# Substitutions in a minibinder against an MmcQ/YjbR family protein

The target was the MmcQ/YjbR family DNA-binding protein of Nocardioides pantholopis.

Target sequence: MAVLDDIRPLGGELERSYEVYVRGRLKFRVGQLVYVAMSIDERTMGFAFPREERAALVASEPEKFAMPSTSDLRFHWVHADLAALDRAEARELVIDAWRLVVPQKLSRAYDLAHPLGPG

Starting binder sequence: GNYYSEYFDYSKEFYELVNKVIKELEKELENVTTEEEFDEVFDKIVEKYAKEAGFSEEESDWFLMNIGSAMEDYKDKMEYLFNQ

Modelled complex:
């Protein structure tokens, strides 16, 4: 069972990433791009994820993942219930969302600095 | 990674257009009262500018991501979308 504290350090530790609150919702950003956004109650994590792969992800693990709202379907975005994830799984999802919003060279540099994974 | 894990190299002109579209959206959305109207205005304006710019599918996706992230912050400021 993952909680916000399992992922929150990543929002400030990942290269070019910072956290911000907007109307009570915690968000992780690179520049102006939001790649993680928490619900008000901090139980649901919205995160950047390829929309072409999203339906398969939700269908394969519907206890963990959900489609975003209708207005967000056009974005590379999906929801996860943090309580349905373990810590390592939740952290990997955040890192993969960050990879979508940074240059490939930063993603590769992260892999070189963390050869055993994000743990 | 897959196609969407790659980062596009962005020109000054690209970001100027992104900012221009955000400003136009803020103006056009002033009188919008429903999420359906928001989505209609958003899609119309973004599609118009992407077409005029002649963006590839990949460029249009990244254009959409930049504008969408900015408009999510705008939605958070506009109580009518999140308190309805």
């Amino acid at each position: 069972m993952a909680v916000l504290d399992d992922i929150r350090p990543l929002g400030g530790e990942l290269e070019r990433s910072y956290e911000v609150y907007v109307r009570g919702r915690l968000k992780f950003r690179v520049g102006q791009l939001v790649y993680v956004a928490m619900s008000i109650d901090e139980r649901t994590m919205g995160f950047a994820f390829p929309r072409e792969e999203r339906a398969a992800l939700v269908a394969s693990e519907p206890e963990k993942f959900a489609m975003p709202s209708t207005s967000d379907l056009r974005f590379h975005w999906v929801h996860a219930d943090l309580a349905a994830l373990d810590r390592a799984e939740a952290r990997e999802l955040v890192i993969d969302a960050w990879r979508l919003v940074v240059p490939q060279k930063l993603s590769r540099a992260y892999d070189l600095a963390h050869p055993l994974g994000p743990g | 990674g897959n196609y969407y894990s790659e980062y596009f190299d962005y020109s000054k002109e690209f970001y100027e257009l992104v900012n221009k579209v955000i400003k136009e959206l803020e103006k056009e959305l002033e009188n919008v009262t429903t999420e359906e109207e928001f989505d209609e205005v958003f899609d119309k304006i973004v599609e118009k500018y992407a077409k005029e710019a002649g963006f590839s599918e990949e460029e249009s996706d990244w254009f959409l991501m930049n504008i969408g992230s900015a408009m999510e912050d705008y939605k958070d400021k506009m109580e009518y979308l999140f308190n309805q």

All structures and binding outcomes described here were computed, not measured.

## Trial 1. Asp76Glu

Binder Asp76, in helix 3, lay against target Arg23 and formed salt bridges with target Arg25 and Lys27. Its substitution by glutamate was predicted to strengthen binding, giving a new working design. Glu76 kept the salt bridges but left Arg23. The longer acid may have reached this basic strand more comfortably, although binder Glu72 and Asp73 lost salt bridges there.

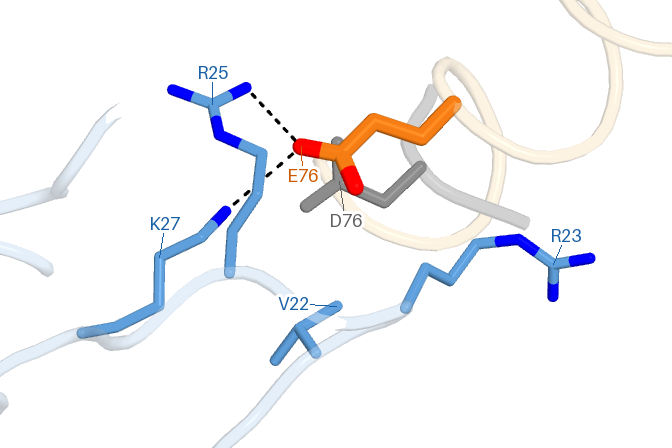
Asp76Glu with target Arg23, Arg25 and Lys27, showing the old side chain in gray, the new in orange and target residues in blue. The close-ups each come from a single predicted structure, whose polar contacts are dashed; the description keeps to bonds found in a majority of the models.

## Trial 2. Asn19Asp/Leu64Phe

In the binder, Asn19 of helix 1 grazed target Gln32, while Leu64 of helix 3 rested on target Arg74 and Phe75. The double substitution was a predicted loss and was discarded. Asp19 remained marginal, Phe64 scarcely reached leucine's partners, and the binder shifted. Poorer packing was a plausible cause, but the substitutions were not separated.

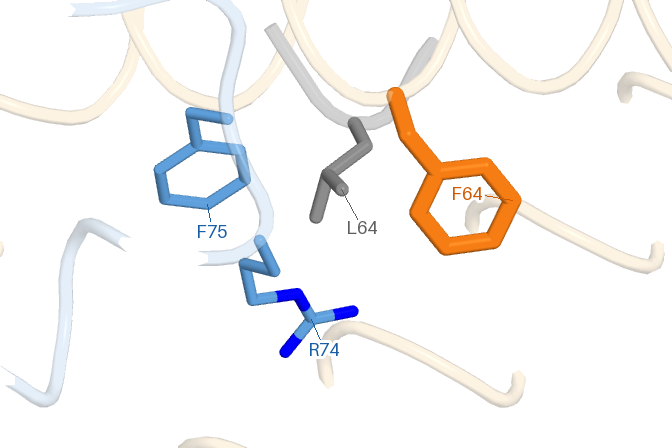
Leu64Phe beside target Arg74 and Phe75.

## Trial 3. Glu24Ile/Ala70Gly

Binder Glu24, in helix 1, had no stable target contact, and Ala70, in helix 3, only brushed target Gln32. Together the substitutions were predicted to be tolerated, without benefit, and the working design stood. Ile24 and Gly70 remained similarly peripheral, which may explain the lack of change.

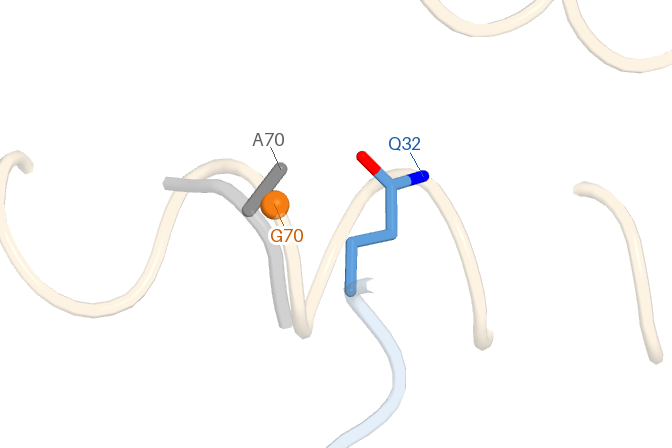
Ala70Gly near target Gln32.

## Trial 4. Met65Val

Met65, in binder helix 3, lay against target Phe75 and His76. Valine was predicted to weaken binding severely and was rejected. No reliable binding arrangement emerged, so new contacts could not be assigned. A short, branched side chain probably filled this site less well than methionine, and valine also favors helices less.

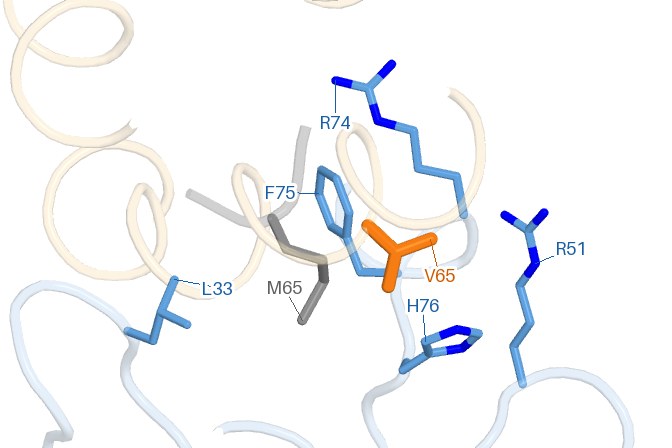
Met65Val with target Leu33, Arg74, Phe75 and His76.

## Trial 5. Met65Val/Ala70Gly

This trial combined substitutions at binder Met65, which contacted target Phe75 and His76, and Ala70, which skirted target Gln32. The variant was inferior by the score and was set aside. In a shifted complex, Val65 held His76 but not Phe75, consistent with insufficient reach, and Gly70 grazed target Gln32, Leu33 and Val34. The contacts did not explain why the loss was milder than with valine alone.

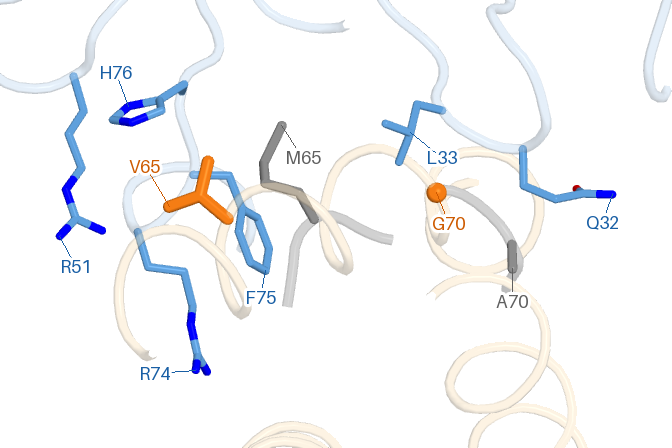
Met65Val/Ala70Gly with target Gln32, Leu33, Phe75 and His76.

## Trial 6. Ala70Gly

Binder Ala70, lightly touching target Gln32, was next substituted alone. The result was a poorer predicted binder, leaving the working design unchanged. Gly70 made only glancing contacts, and as the binder moved, its Glu35 lost a hydrogen bond to target Ser71. Glycine may have loosened helix 3, although the same substitution had been tolerated alongside Glu24Ile, for reasons that remained unclear.

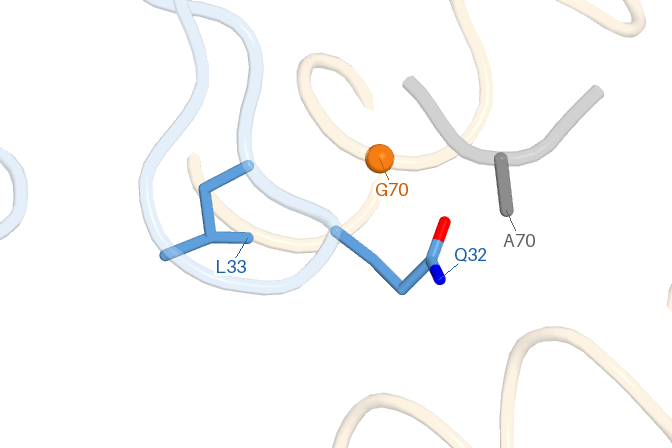
Ala70Gly beside target Gln32 and Leu33.

## Trial 7. Lys12Glu

Lys12, in binder helix 1, had no persistent partner on the target. Reversing its charge left predicted binding about the same, and the substitution was not retained. In a repositioned complex, Glu12 formed a salt bridge with target Arg16 while binder Asp9 lost its own, suggesting that one acid had simply replaced another.

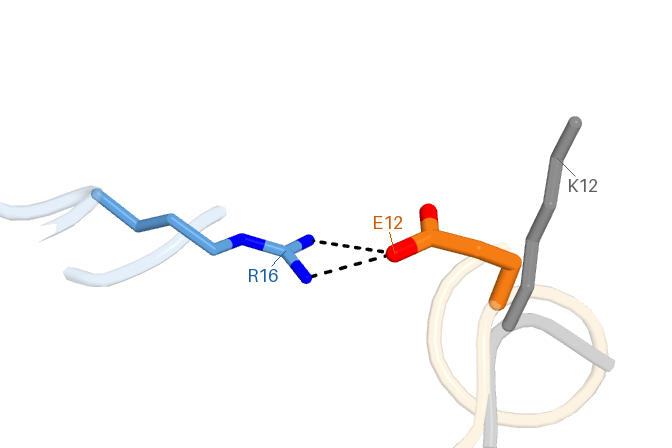
Lys12Glu near target Arg16, with the old binder superimposed on the new pose.

## Trial 8. Asp39Glu/Phe42Tyr

Both binder positions lay in helix 2 facing target Arg74, Asp39 through a salt bridge and Phe42 through packing. The pair was predicted to be damaging and was dropped. Tyr42 contacted target Arg74 and Phe75, but Glu39 lost the salt bridge, and binder Glu72 approached the like-charged target Asp72. Poorer charge pairing may have outweighed the aromatic contact, though neither substitution was tested alone.

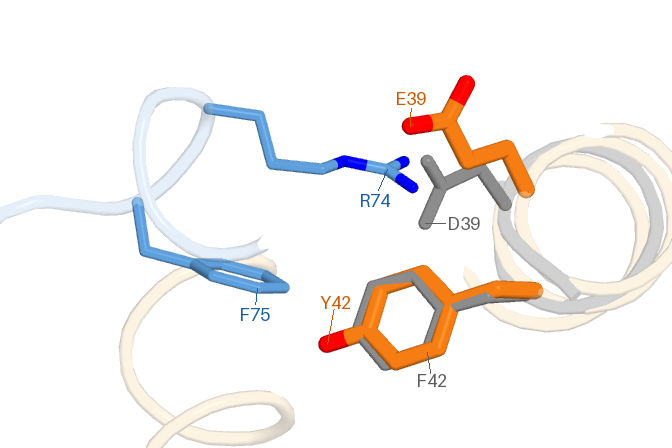
Asp39Glu/Phe42Tyr with target Arg74 and Phe75, the old binder overlaid on the new pose.

## Trial 9. Leu64Tyr/Ala70Leu

This trial enlarged binder Leu64, which sat against target Arg74 and Phe75, and Ala70, at the edge of target Gln32. A large predicted loss followed, and the working design was kept. The complex could not be modelled with confidence. Crowding along helix 3 was possible, but could not be attributed to either position.

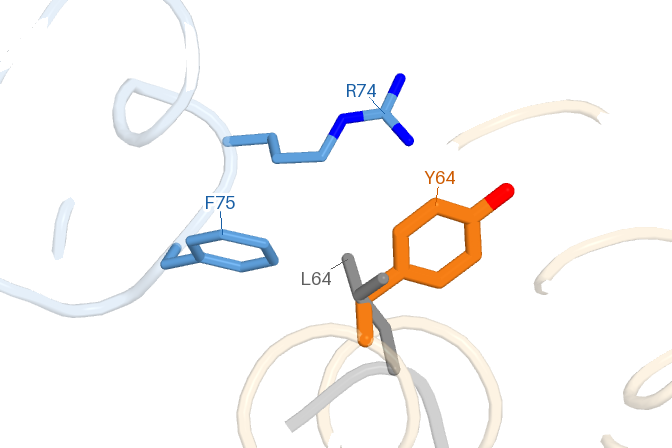
Leu64Tyr beside target Arg74 and Phe75.

## Trial 10. Glu79Gln/Tyr80Glu

Near the end of binder helix 3, Glu79 made no lasting target contact and Tyr80 just reached target Arg23. The variant was superior by the score and became the working design. Gln79 stayed free of the target, whereas Glu80 formed a salt bridge with Arg23. The binder also shifted, its Tyr3 gaining a hydrogen bond to target Glu53 and its Tyr4 meeting target Gln104. Both the charge pairing and the N-terminal contacts may have helped, and neither substitution could be credited separately.

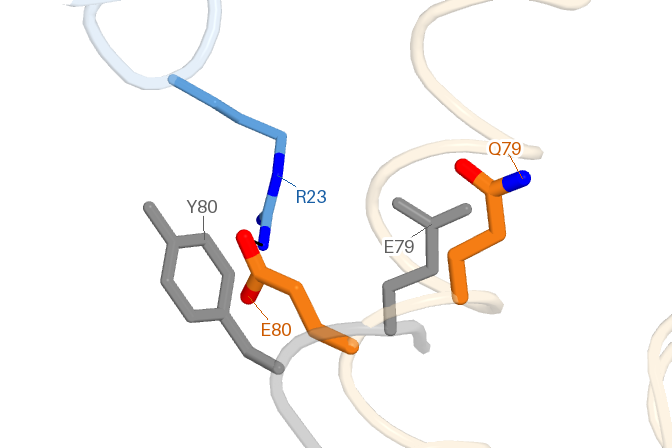
Glu79Gln/Tyr80Glu with target Arg23.

## Trial 11. Tyr3Phe/Asn19Asp

Tyr3, in the binder's N-terminal loop, now rested on target Phe49, Pro50 and Leu100 and hydrogen-bonded to target Glu53. Binder Asn19 hydrogen-bonded to target Gln32. Substituting both was predicted to weaken binding greatly, and neither change was kept. Asp19 preserved its bond, but Phe3 lost stable contact, and binder Tyr15 lost its bond to the backbone of target Val30. The missing hydroxyl and the added charge could each have contributed.

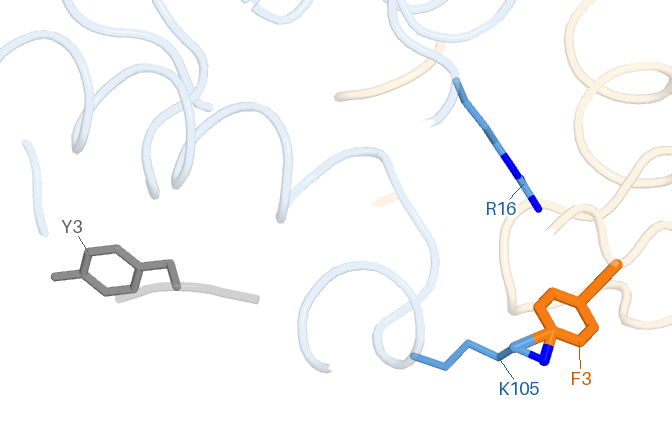
Tyr3Phe with target Arg16 and Lys105, the old binder superimposed on the new pose.

## Trial 12. Asn19Asp

Binder Asn19, the hydrogen-bonding partner of target Gln32, was then changed alone. The variant was far inferior by the score and was rejected. Asp19 only skimmed Gln32, and, as in trial 11, binder Tyr15 and Asp39 lost hydrogen bonds to target Val30 and Ser71, respectively. Since Asp19 had kept its Gln32 bond in that trial, a wider disturbance by the charge seemed likelier than the loss of that bond alone.

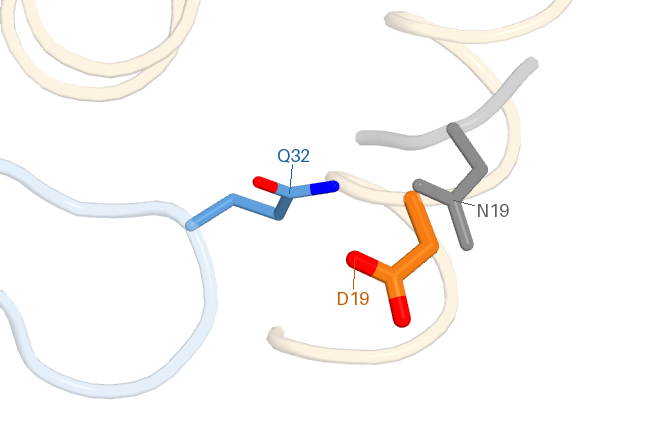
Asn19Asp beside target Gln32.

## Trial 13. Met65Tyr

In the working design, binder Met65 lay against target His76. Tyrosine was predicted to be advantageous and was carried forward. Tyr65 packed against target Ala48, Phe75 and His76 and hydrogen-bonded to the backbone of target Val34. In contrast to valine, it apparently had the length to fill the site and reach a polar partner.

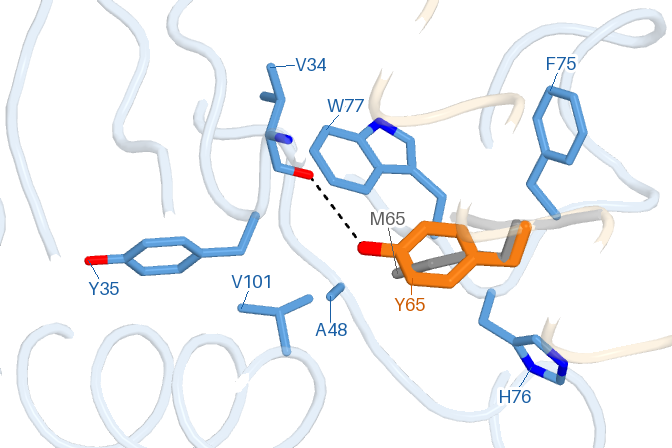
Met65Tyr among target Val34, Ala48, Phe75 and His76.

## Trial 14. Ala70Gly

By this stage binder Ala70 sat directly against target Gln32. Glycine gave a much poorer predicted binder and was not adopted. Gly70 merely brushed target Gln32 and Leu33, and binder Tyr15 lost its contacts with target Val30, Gly31 and Gln32. The methyl group may have mattered more once it had become part of the interface.

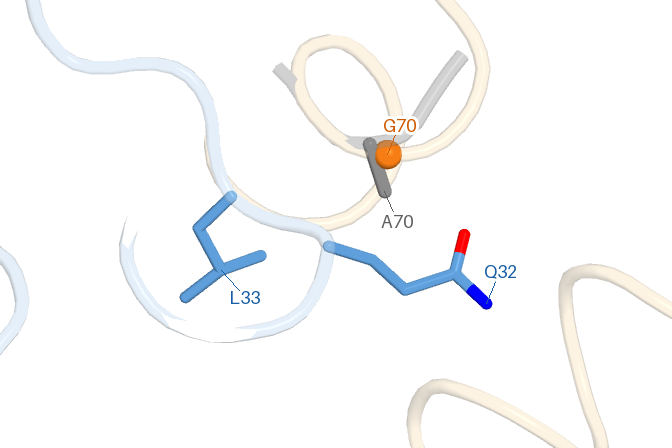
Ala70Gly with target Gln32 and Leu33.

## Trial 15. Leu64Phe

Binder Leu64, still lying on target Arg74 and Phe75, was substituted alone. Phenylalanine was predicted to weaken binding, so leucine was retained. The ring made only slight contact with those residues, and binder Asp39 lost its hydrogen bond to target Ser71. With trials 2 and 9, this suggested that a rigid aromatic side chain fitted poorly here.

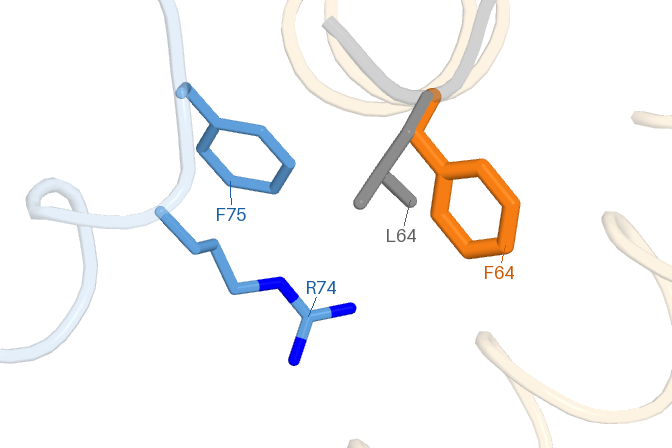
Leu64Phe against target Arg74 and Phe75.

## Trial 16. Tyr3Phe

Binder Tyr3 contacted target Phe49, Pro50, Asp96 and Leu100 and hydrogen-bonded to target Glu53. Removing its hydroxyl was a predicted loss, and the working design stood. Phe3 moved to target Arg99 and Gln104, while binder Tyr4 and Tyr10 lost contacts. The hydroxyl had probably anchored the N-terminal loop, since phenylalanine also left this site in trial 11.

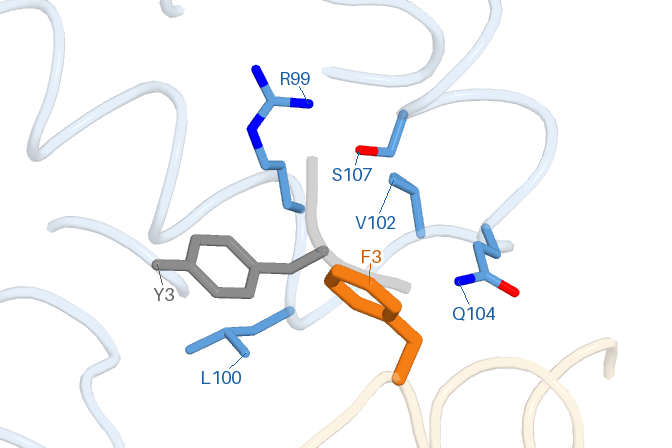
Tyr3Phe with target Arg99, Leu100 and Gln104, the old binder overlaid on the new pose.

## The final design and the target's preferences

The best design came from trial 13 and carried Met65Tyr/Asp76Glu/Glu79Gln/Tyr80Glu. It was a far better predicted binder than the start, with a confidently modelled interface.

Final binder sequence: GNYYSEYFDYSKEFYELVNKVIKELEKELENVTTEEEFDEVFDKIVEKYAKEAGFSEEESDWFLYNIGSAMEDYKEKMQELFNQ

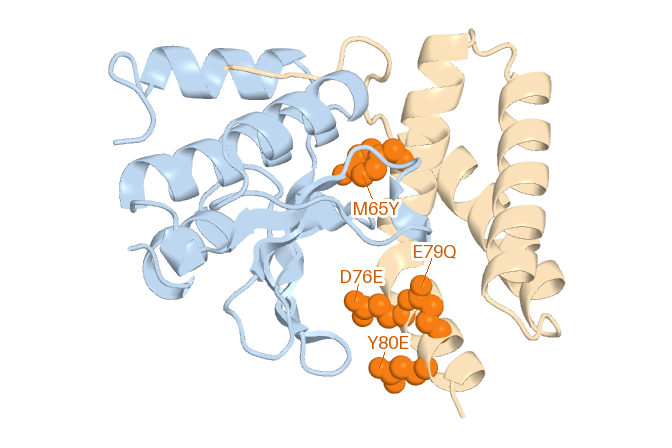
The final complex, with the target pale blue, the binder pale orange and side chains differing from the start as orange spheres.

The predictions favored acids facing the target's basic patches: binder Glu76 at target Arg25 and Lys27, Glu80 at Arg23, and Asp39 and Asp43 at Arg74. Binder Asp61 and Glu72 also formed salt bridges, but were never varied.

At the center, they favored tyrosine at binder position 65, reaching the backbone of target Val34, and leucine at 64, against target Arg74 and Phe75. Target Gln32 was best met by a neutral Asn19 and a small Ala70 on the binder. Binder Tyr3 appeared to need its hydroxyl for target Glu53, while the untested Tyr10, Tyr15 and Trp62 supplied further packing.

The predictions generally disfavored binder phenylalanine at 3, aspartate at 19, aromatic residues at 64, valine at 65 and glycine at 70, as well as the combination Asp39Glu/Phe42Tyr.